# Fitting a minibinder to a bacterial DUF2795 protein

How does a binder hold a surface that is only partly greasy? This site on a bacterial DUF2795 domain-containing protein mixes valine and prolines, which favor burial, with lysines and other polar residues that need partners when they give up water.

The target sequence: MAQQQRHPAPGPRTPNPVQVQKYLGGIDYPAGKEDIVKRAHAEGADKTVMDALERIPDQEYSSPTAVSKALGQLH

The starting binder, 94 residues long: PSKEERKELLMRELRKLGDEYYRRLEKEDDEGMRRIKEELAEKIKAIYMEYSDGKVSEEDVAFYARIMLKGMSKASFKSDFEALVGQLAELIDQ

In silico complex, binder last:
Amino acid sequence: MAQQQRHPAPGPRTPNPVQVQKYLGGIDYPAGKEDIVKRAHAEGADKTVMDALERIPDQEYSSPTAVSKALGQLH
Amino acid sequence: PSKEERKELLMRELRKLGDEYYRRLEKEDDEGMRRIKEELAEKIKAIYMEYSDGKVSEEDVAFYARIMLKGMSKASFKSDFEALVGQLAELIDQ
Repeated sequence: MAQQQRHPAPGPRTPNPVQVQKYLGGIDYPAGKEDIVKRAHAEGADKTVMDALERIPDQEYSSPTAVSKALGQLH
Repeated sequence: PSKEERKELLMRELRKLGDEYYRRLEKEDDEGMRRIKEELAEKIKAIYMEYSDGKVSEEDVAFYARIMLKGMSKASFKSDFEALVGQLAELIDQ
């Protein structure tokens, strides 16, 4: 009996967190989601990065760590 | 060793490092925490480079570790460090 009806492969990966933080390097924290998204867009982030950032919770982020944790928790 | 084996070894070594530094952070004021975090970032970089043959540069790893550690408090360290471990392990797959 199969133990699992598991997906055959992992879903889409989160974007490269190093590259995300490079796009956000000039942000003054605390920063809202809108500011984070605008900064990444202005720095030329690609579609994958932008889509992930637009999916983080709409809240104030106190640090770069908070942003990266939010990105890692996306489904 | 395979990518999966390198990933597991990296995570194991980073977790050992995190346990060591968690105990040290308990004793520090803000200035000591900053100094210890700088030391920790350098050790994270060194360990990562031992197991990685990916395209992420040594400088980029150090940058990322410093950014993530800066945002960690004593209270958040265990969970935030575990998140960092997972993110670095995923970079090996790149």

At the outset, the binder's third helix lies across target Pro17, Val18, Gln21 and Lys22 and reaches Pro64, Thr65 and Ser68. Its fourth helix meets target Val18, Thr65 and Lys69.

Each trial mutates the parent sequence, meaning the best binder so far. All structures and outcomes here are computed, with nothing measured in a lab.

## 1. Asp60 to Val, Gly71 to Asn

How does this variant stack up against the parent sequence? Far behind in predicted binding. Binder Asp60 rests against target Val18 and forms a salt bridge with Lys22, while binder Gly71 grazes target Ser63 and Thr65. The variant has no reliable bound structure. Lost charge, added bulk or both could be responsible.

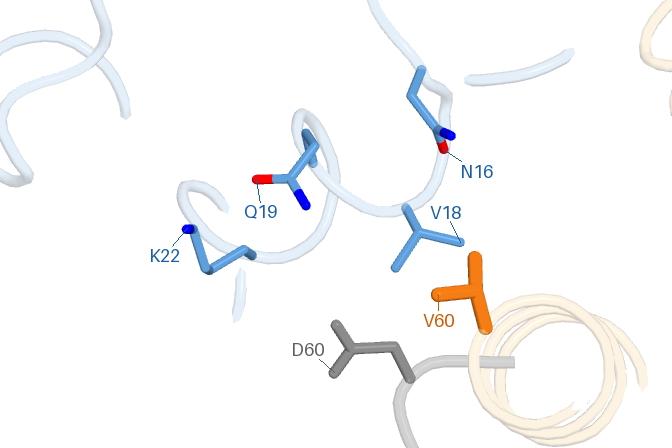
Asp60 to Val, with the old side chain gray, the new one orange and target residues, including Val18 and Lys22, blue. Dashes in these pictures mark polar contacts in a single prediction; some don't hold up in repeat predictions, and the text doesn't count them.

## 2. Leu91 to Ser, Gln94 to Val

If the parent sequence acquires these mutations, which way does predicted binding move? Probably nowhere. Serine largely gives up leucine's contact with target Val18, while valine adds one with target Asn16. Other contacts shift too, so gains may offset losses. Neither mutation is kept.

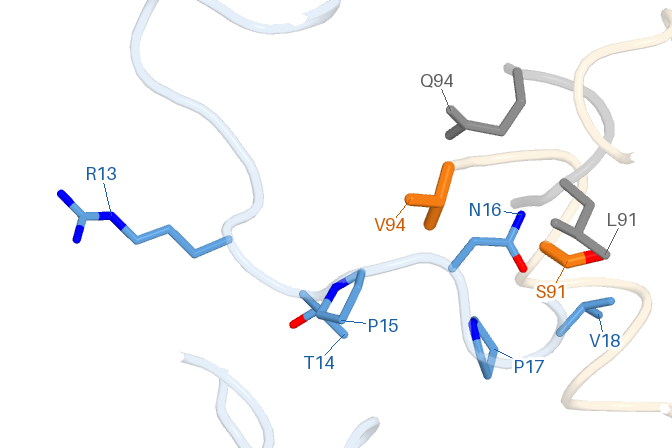
Leu91 to Ser and Gln94 to Val near target Asn16, Pro17 and Val18.

## 3. Asp60 to Asn

Does Asp60 to Asn make a stronger or weaker candidate? Much weaker, the prediction suggests. Asparagine has nearly aspartate's shape but no charge, and the binder no longer docks convincingly. That points to the salt bridge with target Lys22.

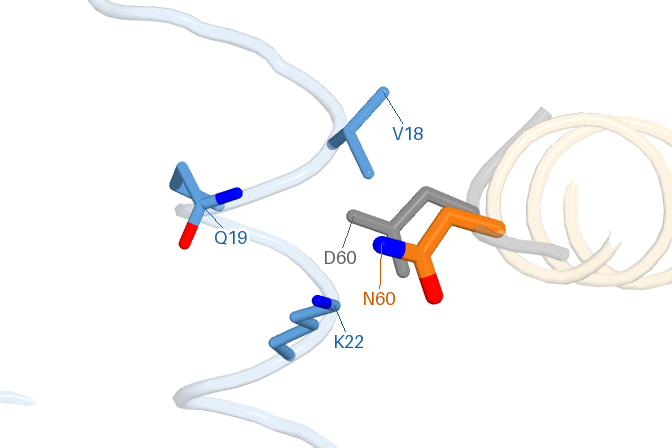
Asp60 to Asn, overlaid on the parent's pose beside target Val18 and Lys22.

## 4. Gly71 to Gln

Does Gly71 to Gln tighten or loosen the modelled grip? It loosens it greatly. Glycine sits close to target Ser63 and Thr65, where a long side chain may not fit, though the variant's placement is too uncertain to confirm a clash.

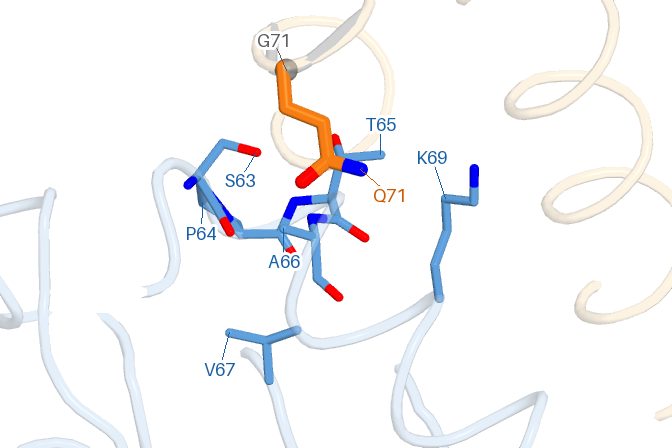
Gly71 to Gln, overlaid on the parent's pose near target Ser63 and Thr65.

## 5. Met68 to Thr, Met72 to Gln

Is this pair a downgrade? Yes, a predicted one. Binder Met68 lies against target Thr65 and Ser68, with a backbone hydrogen bond to Thr65, which binder Met72 only brushes. No clear binding mode survives. Short, branched threonine may cover this patch poorly, but either mutation could contribute.

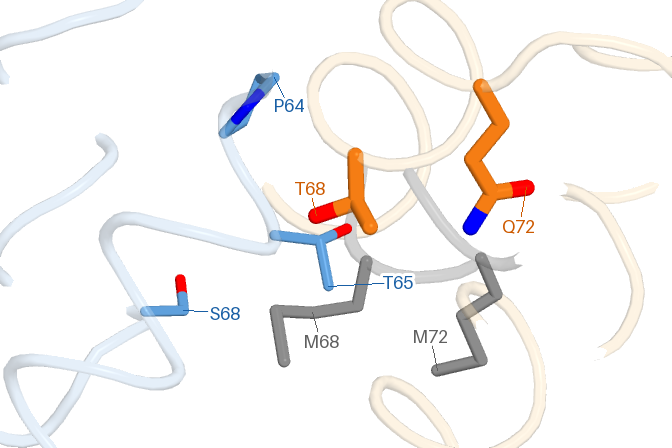
Met68 to Thr and Met72 to Gln with target Pro64, Thr65 and Ser68.

## 6. Asp60 to Trp, Asp93 to Val

Do these mutations help, hurt or do nothing? They hurt predicted binding badly, leaving the complex unresolved. Binder Asp93 has no steady target contact, so suspicion falls on tryptophan, which cannot replace the salt bridge to target Lys22.

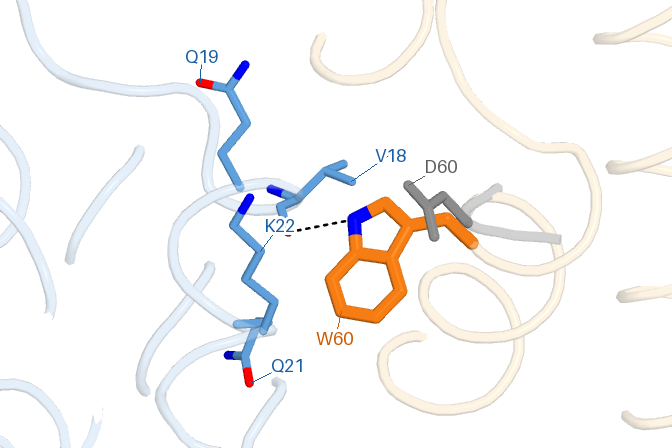
Asp60 to Trp beside target Val18, Gln21 and Lys22.

## 7. Asp60 to Gly

Where does Asp60 to Gly stand against the parent sequence? Far behind, as computed, with no dependable docking. Glycine removes the side chain that meets target Val18 and Lys22 and can destabilize a helix. Lost charge is the common thread with valine, asparagine and tryptophan.

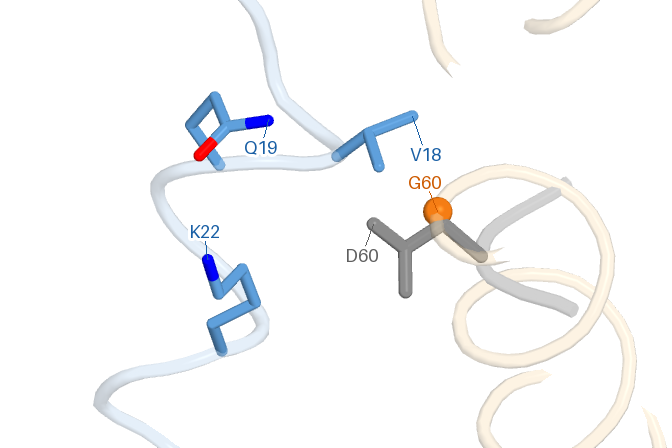
Asp60 to Gly beside target Val18, Gln19 and Lys22.

## 8. Phe63 to Asn, Met68 to Gln

Which way would modelled binding go with this pair? Downward, most likely. Binder Phe63 leans on target Gln21 and Lys22, whose carbon stems offer nonpolar surface, and binder Met68 covers target Thr65 and Ser68. Polar amides may suit these spots less, though the variant's contacts are uncertain.

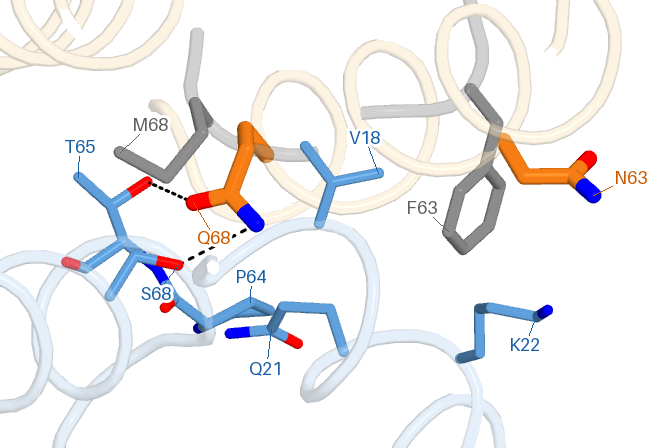
Phe63 to Asn and Met68 to Gln with target Gln21, Lys22, Thr65 and Ser68.

## 9. Ile67 to Tyr, Asp93 to Tyr

Do two tyrosines make a stronger or weaker binder? A far weaker one, by prediction, with no settled position. Binder Ile67 fits against target Gln21 and Pro64, where a large ring may be crowded. The accompanying change prevents firm blame.

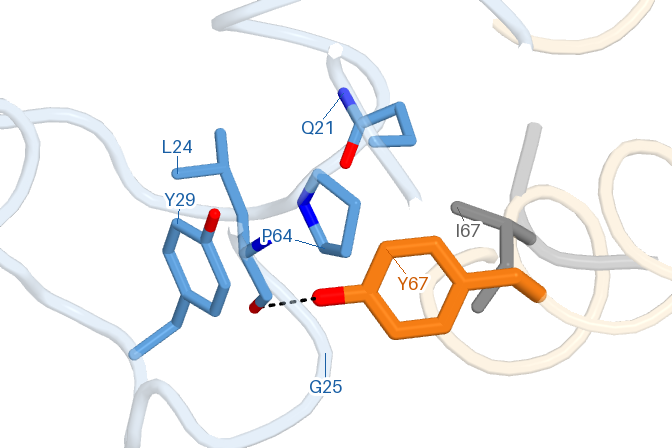
Ile67 to Tyr among target Gln21, Leu24, Tyr29 and Pro64.

## 10. Tyr64 to Ile, Met68 to Gln

Do these mutations strengthen or weaken the expected hold? They weaken it sharply. Binder Tyr64 spans target Pro17, Val18 and Gln21 and hydrogen-bonds to Ser68. No credible complex emerges afterward. Isoleucine probably cannot match the ring's reach, and losing methionine may add to the cost.

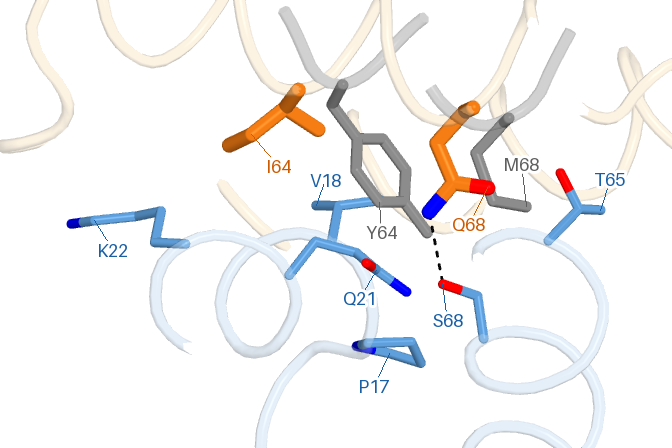
Tyr64 to Ile and Met68 to Gln facing target Pro17, Val18, Gln21 and Ser68.

## 11. Asp80 to Phe

Should Asp80 to Phe count as a downgrade? Yes, a large one in the prediction. Binder Asp80 touches target Thr65 and pairs with Lys69. Phenylalanine leaves the docking in doubt, plausibly because it puts uncharged bulk where that salt bridge belongs.

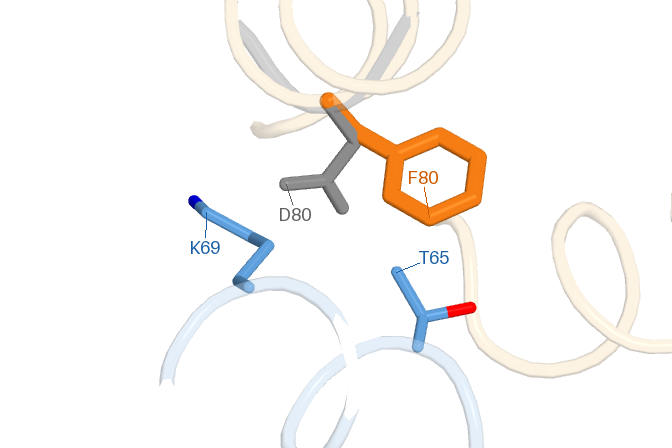
Asp80 to Phe, overlaid on the parent's pose beside target Thr65 and Lys69.

## 12. Tyr64 to Trp, Asp80 to Glu

Is this pair helpful, harmful or neutral? Harmful to computed binding. The ring facing target Pro17 and Val18 stays aromatic and the partner of target Lys69 stays acidic, but both grow. Size may therefore matter, although there is no trustworthy structure to show where.

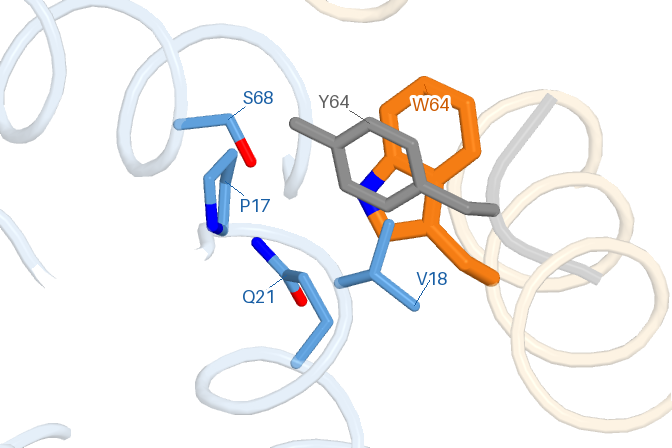
Tyr64 to Trp with target Pro17, Val18, Gln21 and Ser68.

## 13. Phe63 to Ile, Gln87 to Lys

How does this variant compare with the parent sequence? Roughly level in predicted binding. Isoleucine keeps contact with target Lys22 but loses Gln21, which binder Met68 picks up. The new lysine, like the glutamine, only skims the target. Binder Tyr64 loses its hydrogen bond to target Ser68 at no evident net cost. The parent sequence stays.

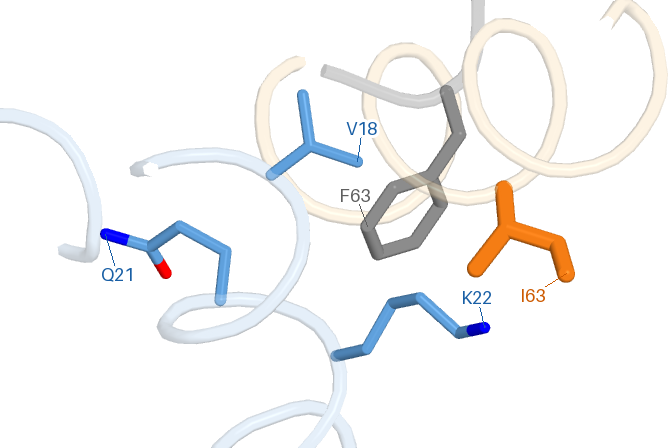
Phe63 to Ile beside target Val18, Gln21 and Lys22.

## 14. Met72 to Asn

Where would Met72 to Asn send predicted binding? Most likely down, and the binder's placement becomes unclear. This loop methionine makes only glancing contact with target Thr65, so the contacts do not explain the drop.

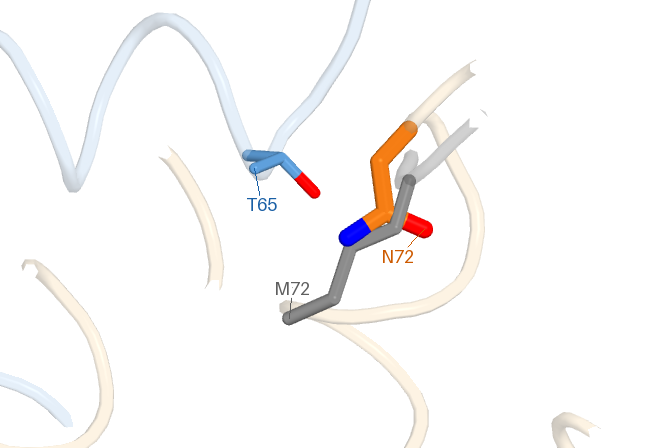
Met72 to Asn near target Thr65.

## 15. Tyr64 to Phe, Ile67 to Leu

Is this candidate stronger or weaker? Stronger, as modelled. Phenylalanine keeps the ring against target Pro17, Val18 and Gln21 but lacks the hydroxyl that bonds to Ser68. Leucine still meets target Gln21 and Pro64.

Nearby, binder Gln87 takes over hydrogen bonding to target Ser68, while binder Phe63 and Met68 gain contacts with target Val18 and Gln21, respectively. The helix may seat more snugly, though neither mutation can take sole credit. Both enter the parent sequence.

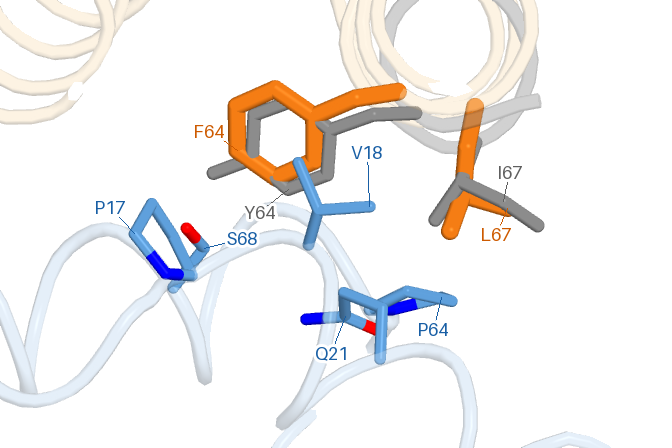
Tyr64 to Phe and Ile67 to Leu with target Pro17, Val18, Gln21, Pro64 and Ser68.

## 16. Ala83 to Val

Is Ala83 to Val a step down? Yes, a steep one in predicted binding. Either side chain touches target Lys69, but with valine, binder Ser79 loses its hydrogen bond to that lysine and binder Met68 loses contact with target Gln21 and Pro64. The extra bulk may wedge the surfaces apart.

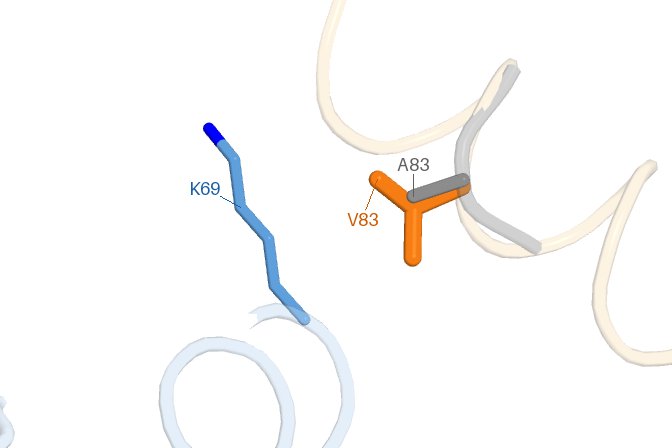
Ala83 to Val beside target Lys69.

## 17. Ser76 to Glu

Does Ser76 to Glu help, hurt or change nothing? It helps predicted binding greatly and is kept. Neither side chain at this binder loop position steadily touches the target, so contacts offer no explanation. Longer-range attraction to target lysines or a steadier loop are possibilities.

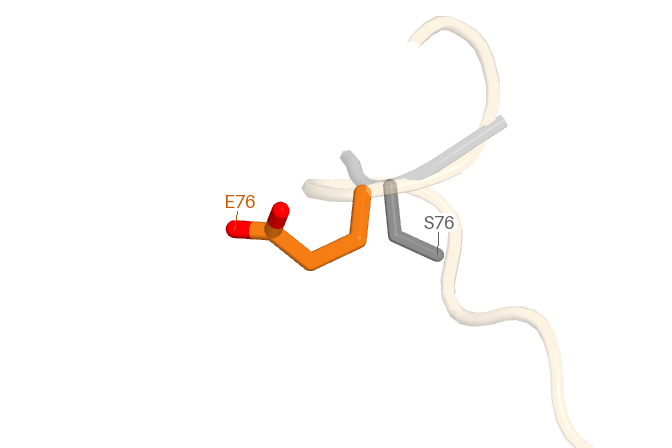
Ser76 to Glu, with no target residue close enough to draw.

## What this target wants from a binder

The best design carries Tyr64 to Phe, Ile67 to Leu and Ser76 to Glu. It is predicted to bind far better than the starting binder, with a confidently modelled interface.

Its sequence: PSKEERKELLMRELRKLGDEYYRRLEKEDDEGMRRIKEELAEKIKAIYMEYSDGKVSEEDVAFFARLMLKGMSKAEFKSDFEALVGQLAELIDQ

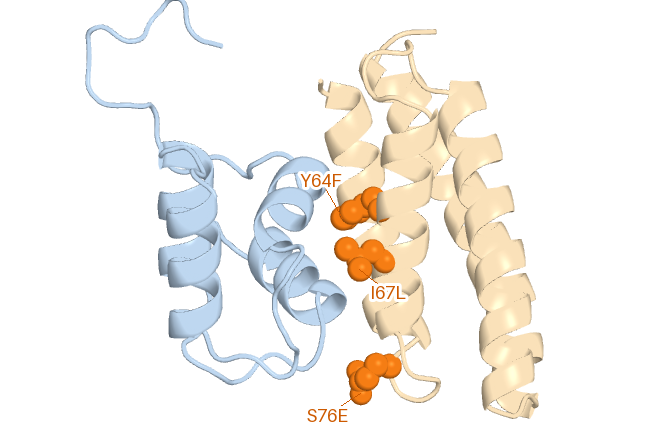
The final complex, with the target pale blue, the binder pale orange and the mutated side chains as orange spheres.

The predictions favor a nonpolar strip flanked by acids. Binder Asp60 and Asp80 pair with target Lys22 and Lys69, respectively. Between them, binder Phe63, Phe64, Leu67 and Met68 cover the target surface around Val18, Gln21 and Pro64. Position 64 seems to suit a single aromatic ring, 67 a medium aliphatic chain and 68 a long, flexible nonpolar one, while 63 appears to tolerate isoleucine.

At the rim, binder Ser79 and Gln87 supply hydrogen bonds to target Lys69 and Ser68. The predictions also favor small binder residues at 71 and 83, methionine at 72 and glutamate at 76. They argue against neutralizing either salt-bridging acid, making the strip polar or adding bulk where the surfaces already meet.